# Minibinder mutations against a Lelliottia molecular chaperone

The target was a molecular chaperone from Lelliottia, or possibly one domain of it.

Target sequence: MNKMNKSFPVLALFCSFTAHAGIVINGTRFVFPEAAESLTVDMNNTATTDFLVQTKISPLQGNTIFVATPPLMMVGGGHAGKIRIIRTGGILPADRESLFYLTIAAIPAGRPEANSLQIAVKSRMKLFYRPVGLNEGADLAYQKLQWEMNDGALQVSNPTPYFVTLSQLKINDQPVEQRNMVAPFSSLKVPGCHESASCQVQWQSLNDYAALMPVRKTSVARSHPNLLPQQKEKTREDER

Starting minibinder sequence: MSKILIEIEFIGDPVLTVRIIKNGKEIKYRLRLKEDKPNVFVFKDADGNTFTIEVTSPQLITVKYKKKKK

The predicted pose of the binder on its target:
């Protein structure tokens, strides 16, 4: 009989308990193309216990636009599960993406034992509706973001029909902790660039698979001397 | 004796909500995920037990529970 032969080190001298979320969803961002009849979301139960999986799509408007089916299902331990997202109606803009949220709640099935630990995970993921004609170009849209100083604050504008997630954002080499998403044809203010004469902006974005795209950077002047009512002081239009 | 239910909800990217429910008593935390650092969060329940939550991705969340030792 060998000593270190078989079941070797049992782990856990330190943890009284280690657990995983039992349901692993295949994907973190989802695209529903206009031409599609449905979208499939795959999952696996990596635990030995069964899970009840509840799925919802939001926002819920008066008219239901997307539904998930089945809205409630049991996924046995070690088994796979599959849901379908179906467009049931409604009118969405043809010239831009629309944003929905897919929420999947995985709830342990069965009665909990005394002193047991049950873990329920609710994942809320982005679901982008993408009109025909916009199937190409989403992953490069972040290159078209426009940065400017507006009313003393740094502002980013998205001139594209796509939602653009700002990732790895730095202003004058200082990380901006919040990850923002700029809606199609929209602008938002970005913290940073206080008191600086100019701002170096560096950013990335995520593609449809949540992978980082290459770095982009630009410089933004805090103020432009020709148009600011400043020490130029002769804020006179008569200058040439 | 006691049922511990940990509910983890992602509320907007990058915000995460953690609910710890024990004996009907709920403690709720709202957490912001960071891009450049591991997302590891440590909590204590009302009895001093420790929960460690590591968020590797929305699909992969590791939870450790450690009972308090006197």
């Amino acid at each position: 009989m060998n000593k270190m032969n078989k079941s070797f080190p049992v782990l856990a001298l330190f943890c009284s308990f280690t657990a995983h979320a039992g349901i692993v969803i295949n994907g973190t961002r989802f695209v529903f193309p206009e031409a599609a009849e449905s979208l499939t979301v795959d999952m696996n139960n990596t635990a030995t216990t069964d899970f009840l999986v509840q799925t919802k799509i939001s926002p819920l408007q008066g008219n239901t636009i997307f539904v998930a089916t089945p809205p409630l299902m049991m996924v046995g331990g070690g088994h796979a599960g599959k849901i379908r997202i179906i467009r049931t109606g409604g009118i969405l803009p043809a010239d831009r993406e629309s944003l929905f949220y897919l929420t999947i709640a995985a709830i342990p099935a069965g009665r909990p034992e005394a002193n047991s630990l049950q873990i329920a995970v609710k994942s809320r993921m982005k679901l982008f509706y993408r009109p025909v004609g916009l199937n190409e170009g989403a992953d490069l849209a972040y290159q078209k973001l426009q940065w400017e100083m507006n009313d003393g604050a740094l502002q980013v504008s998205n001139p594209t029909p796509y939602f653009v997630t700002l990732s790895q954002l730095k202003i004058n080499d200082q990380p901006v902790e919040q990850r923002n998403m700029v809606a199609p044809f929209s602008s938002l203010k970005v913290p940073g660039c206080h008191e600086s004469a100019s701002c170096q902006v560096q950013w990335q974005s995520l593609n449809d698979y949540a992978a980082l795209m290459p770095v982009r950077k630009t410089s933004v002047a805090r103020s432009h001397p020709n148009l600011l009512p400043q020490q130029k002081e002769k804020t006179r239009e008569d200058e040439r | 004796m006691s049922k511990i239910l940990i509910e983890i909800e992602f509320i907007g990217d990058p915000v995460l909500t953690v609910r710890i429910i024990k004996n009907g008593k709920e403690i709720k935390y709202r957490l912001r995920l960071k891009e450049d650092k591991p997302n590891v969060f440590v909590f204590k329940d009302a009895d001093g037990n420790t929960f460690t939550i590591e968020v590797t991705s929305p699909q992969l969340i590791t939870v450790k529970y450690k009972k308090k030792k006197k």

Every structure and binding outcome here was predicted by computation, and none was measured.

## Step 1: K3N and E35S

Binder Lys3, in the first strand, rested against target Pro112. Binder Glu35, in a loop, formed a salt bridge with target Arg179 and hydrogen-bonded to Ser167 and the backbone of Gln168.

The variant ranked about level with the starting design, which remained the baseline. Asn3 kept the Pro112 contact and added a hydrogen bond to target Ser116, while Ser35 only grazed the target. Either the salt bridge mattered little or the new bond offset its loss.

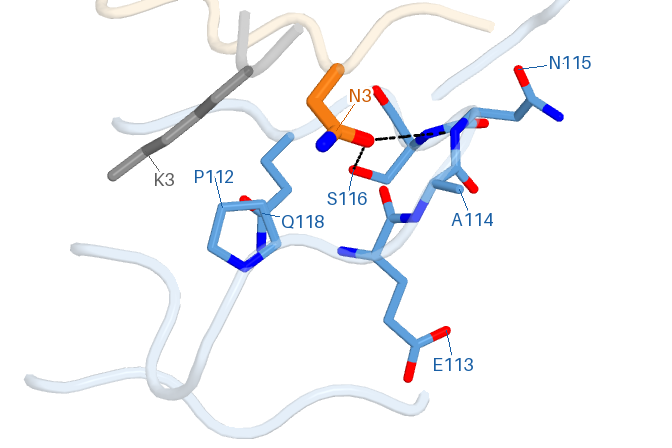
K3N near target Pro112, Asn115, Ser116 and Gln118, with the old side chain in gray, the new one in orange and target residues in blue. In every panel, a dashed line is a polar contact in that particular model; the text follows the consensus of the predictions, so the two can differ.

## Step 2: S2I and I6V

Both mutations fell in the binder's first strand. Ser2 made backbone hydrogen bonds with target Asn115, while Ile6 paired with target Gln118 and Ala120 and leaned on Leu117.

This design was expected to be a stronger binder and became the baseline. Ile2 now paired with target Ser116 and Gln118 and covered Leu117, and Val6 paired with Ala120 and Lys122, so the strand had slid along its partner. Binder Thr62 also reached target His20. Isoleucine suits both a strand and a nonpolar neighbor, which may have helped, though neither mutation was tested alone.

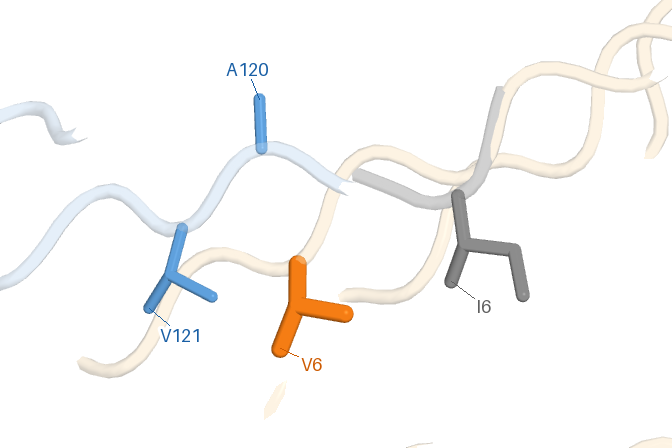
I6V beside target Ala120 and Val121, with the old binder laid onto the new pose.

## Step 3: K67V

Binder Lys67, in the loop after the sixth strand, lay against target Cys15 and hydrogen-bonded to it through the backbone.

With valine there, the design ranked far worse and was dropped. No reliable bound arrangement emerged. A short, branched side chain may have fitted this end of the pairing less well than flexible lysine, or the lost charge may have mattered.

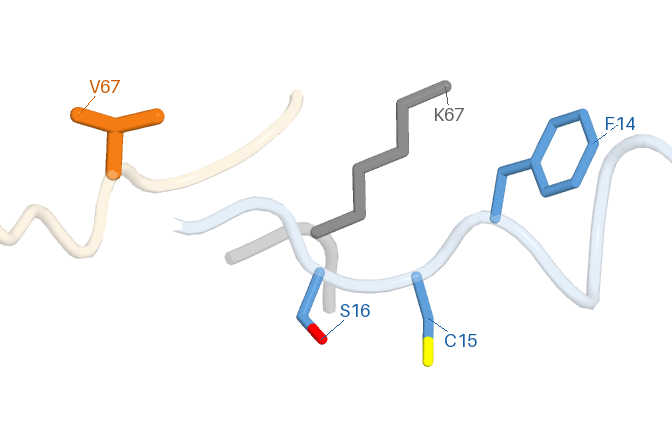
K67V near target Phe14, Cys15 and Ser16, with the variant laid onto the earlier design's pose.

## Step 4: E7L and I11L

Binder Glu7, in the first strand, formed a salt bridge with target Lys122. In the following loop, Ile11 touched target Tyr101 and Arg124, and its backbone bonded to Lys126.

The pair ranked better, and both leucines were carried forward. Leu7 only brushed target Ala120, and Leu11 made a backbone hydrogen bond to Arg124. The pose shifted: binder Ile2 traded target Leu117 and Gln118 for Phe17 and Asn115, and binder Ile4 paired with Ser116. The salt bridge was apparently dispensable, but the new contacts did not explain the gain.

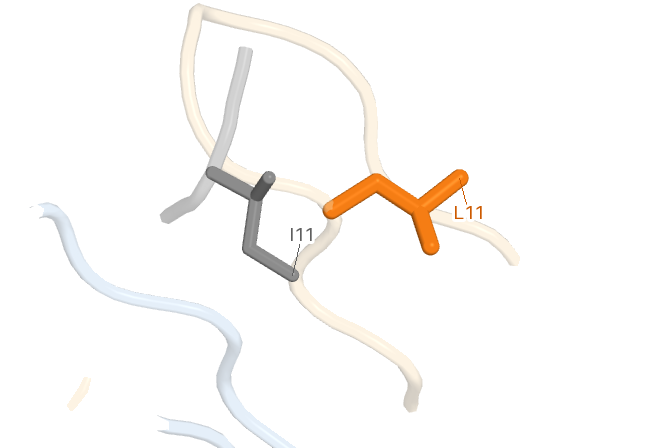
I11L, with the old binder laid onto the new pose and no target residue close enough to be drawn.

## Step 5: I8V and F10T

Binder Ile8 sat against target Ile119 and paired with Ala120 and Lys122. Just past the strand's end, binder Phe10 continued the pairing with target Lys122 and Arg124 and rested on Ser123.

Predicted binding was far weaker, so the baseline stood. The variant could not be placed on the target with confidence. Both mutations removed nonpolar bulk, which probably supported the strand pairing, but their effects could not be separated.

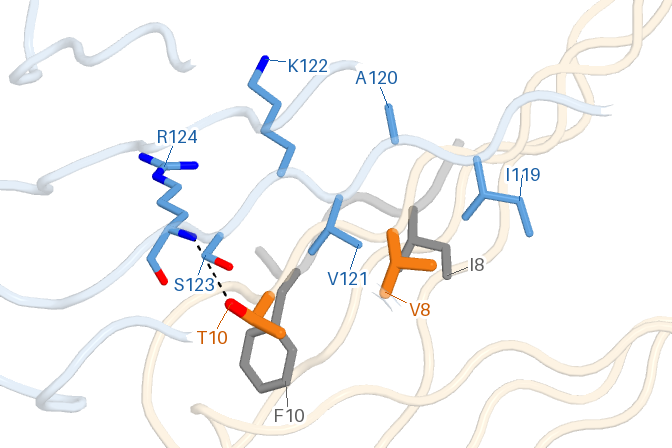
I8V and F10T along the target stretch from Ile119 to Arg124.

## Step 6: V63A and Y65I

In the binder's sixth strand, Val63 paired with target Ala19 and contacted Leu117 and Ile119. Binder Tyr65 paired with target Phe17, lay against it, and made a backbone hydrogen bond to Ser16.

These mutations ranked far worse and were not kept. Ala63 and Ile65 retained the same partners except Ser16, and binder Lys67 reached target Phe17. Binder Ile2, however, lost target Phe17 and Ser116, and binder Lys34 lost its salt bridge to Glu177. The smaller side chains may have filled the nonpolar patch less completely, though the modest local changes hardly explained so large a drop.

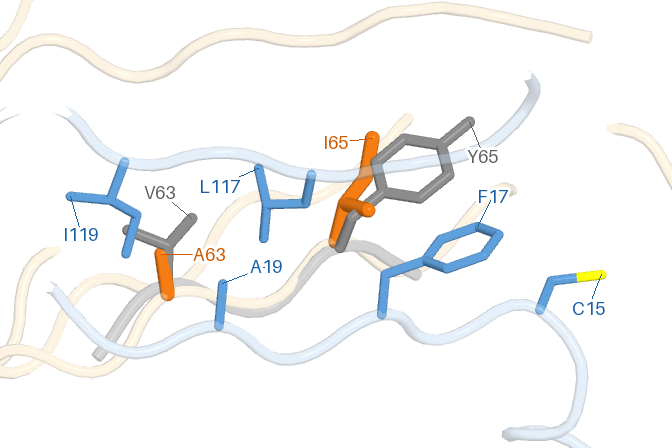
V63A and Y65I among target Cys15, Phe17, Ala19, Leu117 and Ile119.

## Step 7: I61V and K64A

Also in the sixth strand, binder Ile61 made backbone hydrogen bonds with target Ala21, and binder Lys64 touched target Thr18.

The ranking hardly moved, and the baseline was retained. Val61 preserved the pairing, while Ala64 just skimmed target Phe17 and Thr18. Binder Ile8 lost its contact with target Ile119, as did binder Gln59 with Val24. Valine, another strand-friendly residue, seemed sufficient to maintain the backbone bonds.

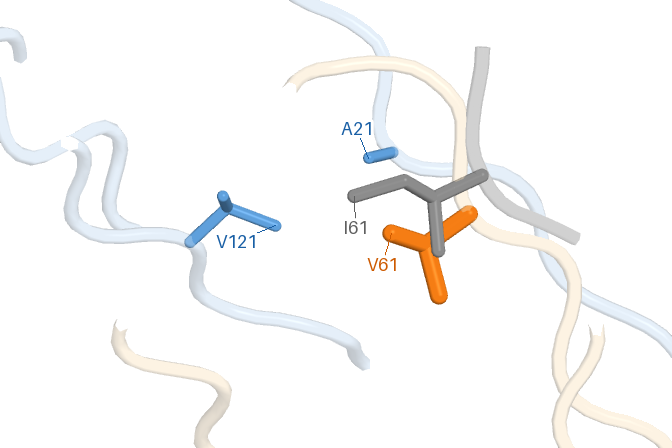
I61V beside target Ala21 and Val121.

## Step 8: K3N and I8Y

In this baseline, binder Lys3 touched target Ala114. Binder Ile8 contacted target Ile119 while pairing with Ala120 and Lys122.

The result was expected to be a much weaker binder and was discarded. It had no dependable docked structure. K3N had been tolerated in step 1, albeit in another background, so suspicion fell on Tyr8. Its large ring and polar hydroxyl may not have fitted the space isoleucine occupied.

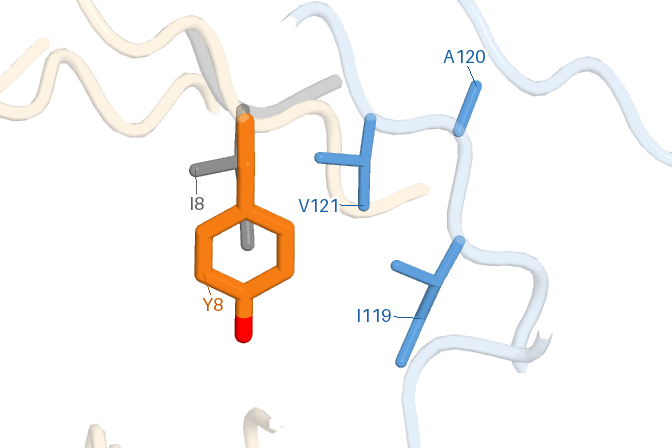
I8Y next to target Ile119, Ala120 and Val121.

## Step 9: V63D and Y65M

Binder Val63 and Tyr65 paired with target Ala19 and Phe17, respectively, and their side chains covered the patch formed by Phe17, Leu117 and Ile119.

This variant ranked worse, leaving the baseline in place. The binder adopted a different pose in which neither Asp63 nor Met65 held a consistent target contact. Burying a carboxylate against leucine and isoleucine is costly, so aspartate plausibly drove the move, although it was not tested alone.

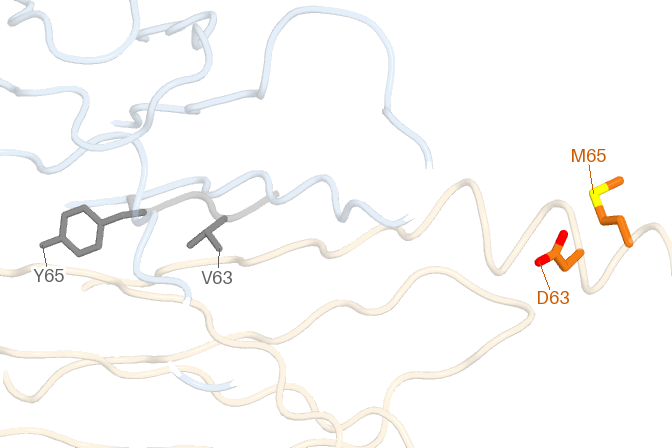
V63D and Y65M, with the old binder laid onto the new pose and no target residue near enough to be drawn.

## Step 10: V6A

Binder Val6, midway along the first strand, made backbone hydrogen bonds with target Gln118 and Ala120.

Alanine gave a far weaker predicted binder and was rejected. No trustworthy pose was found. Alanine can make the same backbone bonds, but it favors strands less and buries less surface than isoleucine or valine, both of which had been accommodated here. The side chain probably helped hold the strand in shape for pairing.

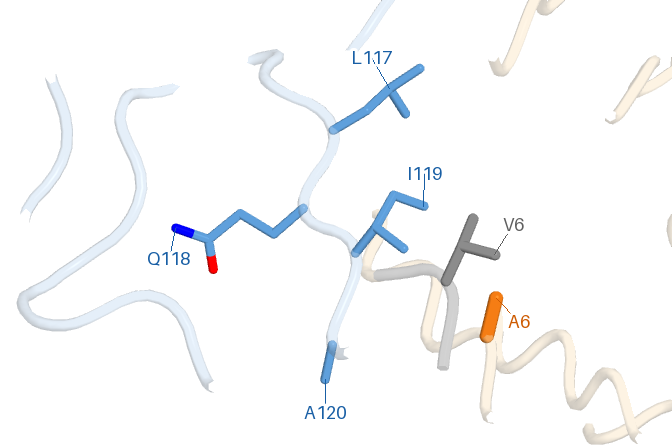
V6A beside target Leu117, Gln118, Ile119 and Ala120.

## Step 11: P14W and Y65M

Binder Pro14, in a loop, rested against target Arg179. Binder Tyr65 lay on target Phe17, with backbone bonds to it and to Ser16.

Predicted binding was essentially unchanged, and neither mutation was adopted. Trp14 kept the Arg179 contact, but Met65 made only glancing contact with target Cys15, Ser16 and Phe17. Binder Phe43 and Phe51 reached target Leu117 and binder Ile61 met Ala21, perhaps compensating as binder Ile2 lost Phe17, Asn115 and Ser116. Tyrosine thus appeared replaceable here, which pointed further toward position 63 as the trouble in steps 6 and 9.

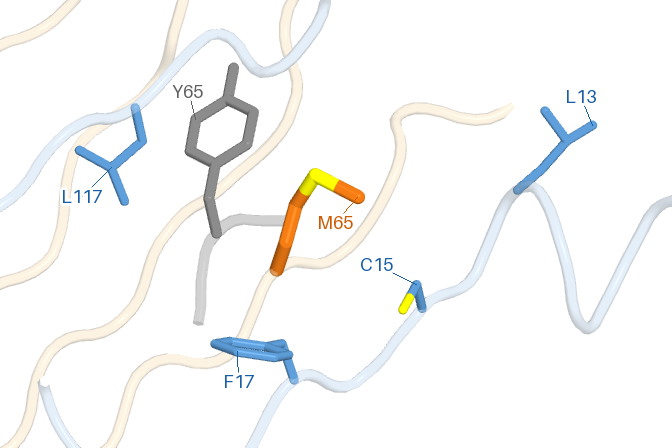
Y65M near target Leu13, Cys15, Phe17 and Leu117.

## Step 12: Q59N

Binder Gln59, in the loop before the sixth strand, contacted target Val24 and Ile25 and hydrogen-bonded to the Ile25 backbone.

Shortening it made the design rank far worse, and glutamine stayed. Asn59 kept the hydrogen bond but lay against target Thr28 instead. The pose shifted, with binder Ile2 moving to target Leu117 and Gln118 and binder Ile4 losing Ser116. The shorter amide may have kept its bond only at the cost of a poorer fit around Val24 and Ile25.

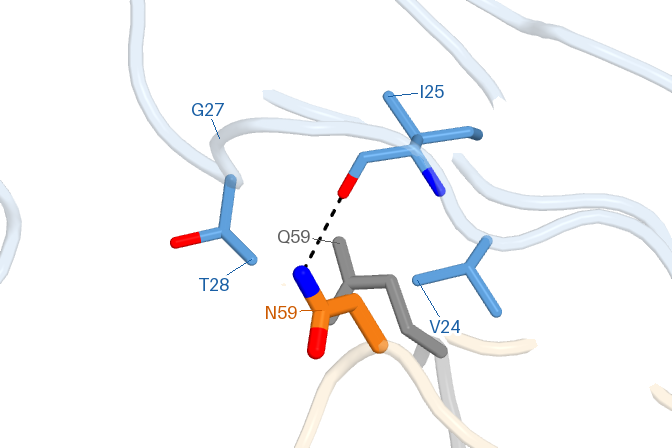
Q59N among target Val24, Ile25, Gly27 and Thr28.

## Step 13: E35P

In this baseline, the binder's loop residue Glu35 hydrogen-bonded to target Ser167 and touched Gln168.

Proline was expected to give a stronger binder, and this design became the baseline. Pro35 itself scarcely reached Gln168. The pose shifted, bringing binder Met1 against target Pro112 and Gln118 and binder Ile2 against Leu117, while binder Ile4 lost its pairing with Ser116. A similar shift had accompanied the drop in step 12, so it could not by itself explain the gain. Serine had brought no improvement in step 1, which suggested that proline did more than remove a charge, perhaps by stiffening the loop.

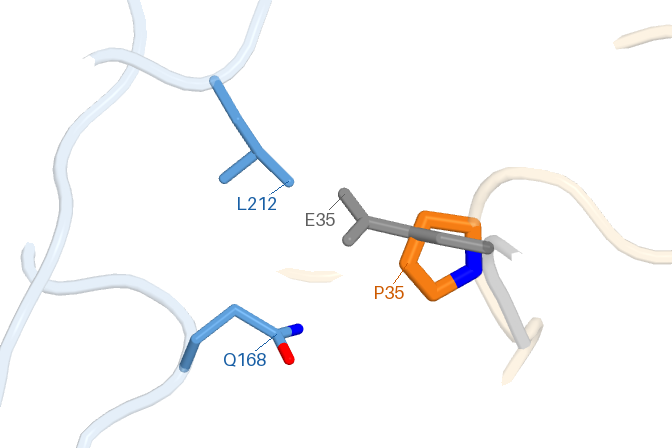
E35P near target Gln168 and Leu212, with the old binder laid onto the new pose.

## Step 14: K3H and P58M

Binder Lys3 now only grazed target Gln118, and binder Pro58, in a loop, had no lasting target contact.

The double mutant ranked worse and was set aside. His3 settled against target Pro112 and Gln118, and Met58 brushed Val24 and Ile25. Meanwhile, binder Leu11 lost its packing with target Tyr101, Arg124 and Lys126. That distant loss may have outweighed the local gains, though which mutation caused it was unclear.

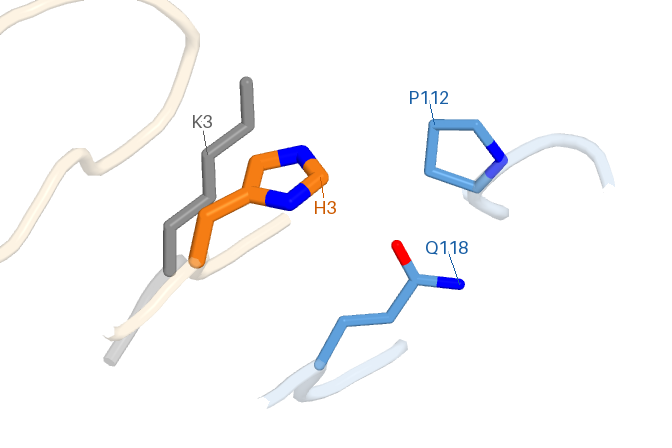
K3H beside target Pro112 and Gln118.

## Step 15: I2M and L60N

Binder Ile2 paired with target Ser116 and Gln118 and covered Leu117. Binder Leu60, in the sixth strand, leaned on target His20.

A much weaker binder was predicted, and the baseline held. Met2 paired with target Asn115 and Ser116 without covering Leu117, and Asn60 made no stable contact. Binder Met1 also lost target Gln118, and binder Asp13 lost its bond to the Gln168 backbone. Reduced nonpolar contact along both binder strands was a plausible cause.

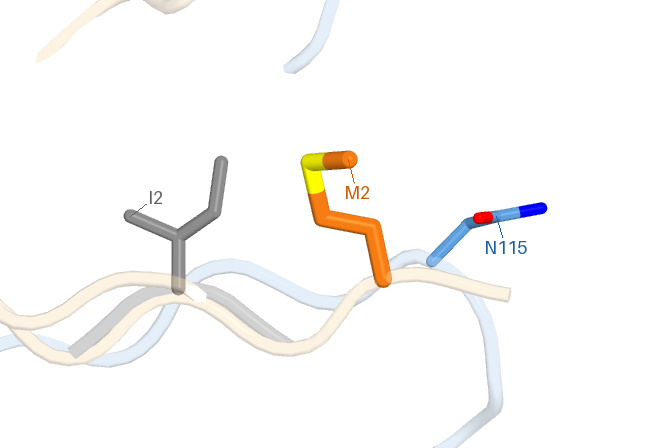
I2M near target Asn115, with the old binder laid onto the new pose.

## What the predictions favor for this target

The best design came from step 13 and carried S2I, I6V, E7L, I11L and E35P. It ranked far better than the starting design, and its interface was predicted with confidence.

Final sequence: MIKILVLIEFLGDPVLTVRIIKNGKEIKYRLRLKPDKPNVFVFKDADGNTFTIEVTSPQLITVKYKKKKK

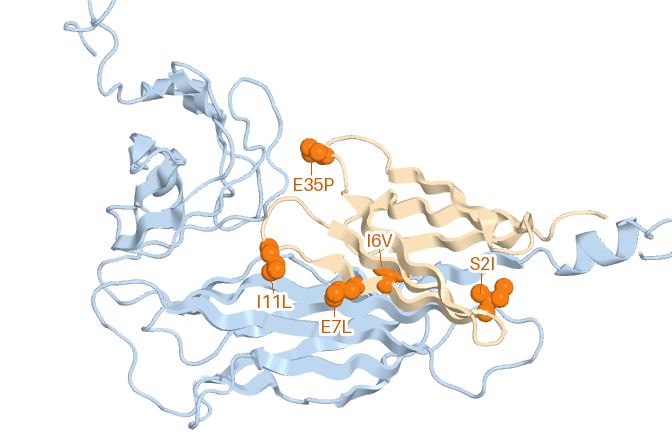
The whole final complex, with the target in pale blue, the binder in pale orange and side chains that differ from the start as orange spheres.

The predictions favored a binder that paired backbone to backbone with two target strands. Its first strand ran along target Ser116 to Arg124, and its sixth along Phe17 to Ala21. Branched nonpolar side chains at binder positions 2, 4, 6, 8, 61 and 63 covered target Leu117, Ile119 and Val121. Binder Phe10 extended that surface to target Thr28 and Met125, Leu11 to Tyr101, Arg124 and Lys126, and Leu60 to His20. Binder Tyr65 lay on target Phe17, although methionine was tolerated in one combination.

At the edges, the predictions preferred binder Gln59 against target Ile25, Lys67 against Cys15, and proline in the loop at position 35. Polar contacts from binder Glu9 to target Arg124, Asp13 to Ser167 and Gln168, and Arg32 to Glu177 completed the modelled interface, but went untested.

The clearest mutations to avoid were V6A, Q59N and K67V, each sharply unfavorable alone. Paired mutations also argued, less directly, against resizing Ile8, shrinking Phe10, placing alanine or aspartate at position 63, and combining I2M with L60N. Overall, the predictions favored well-supported strand pairing and snug nonpolar packing over the preservation of any particular salt bridge.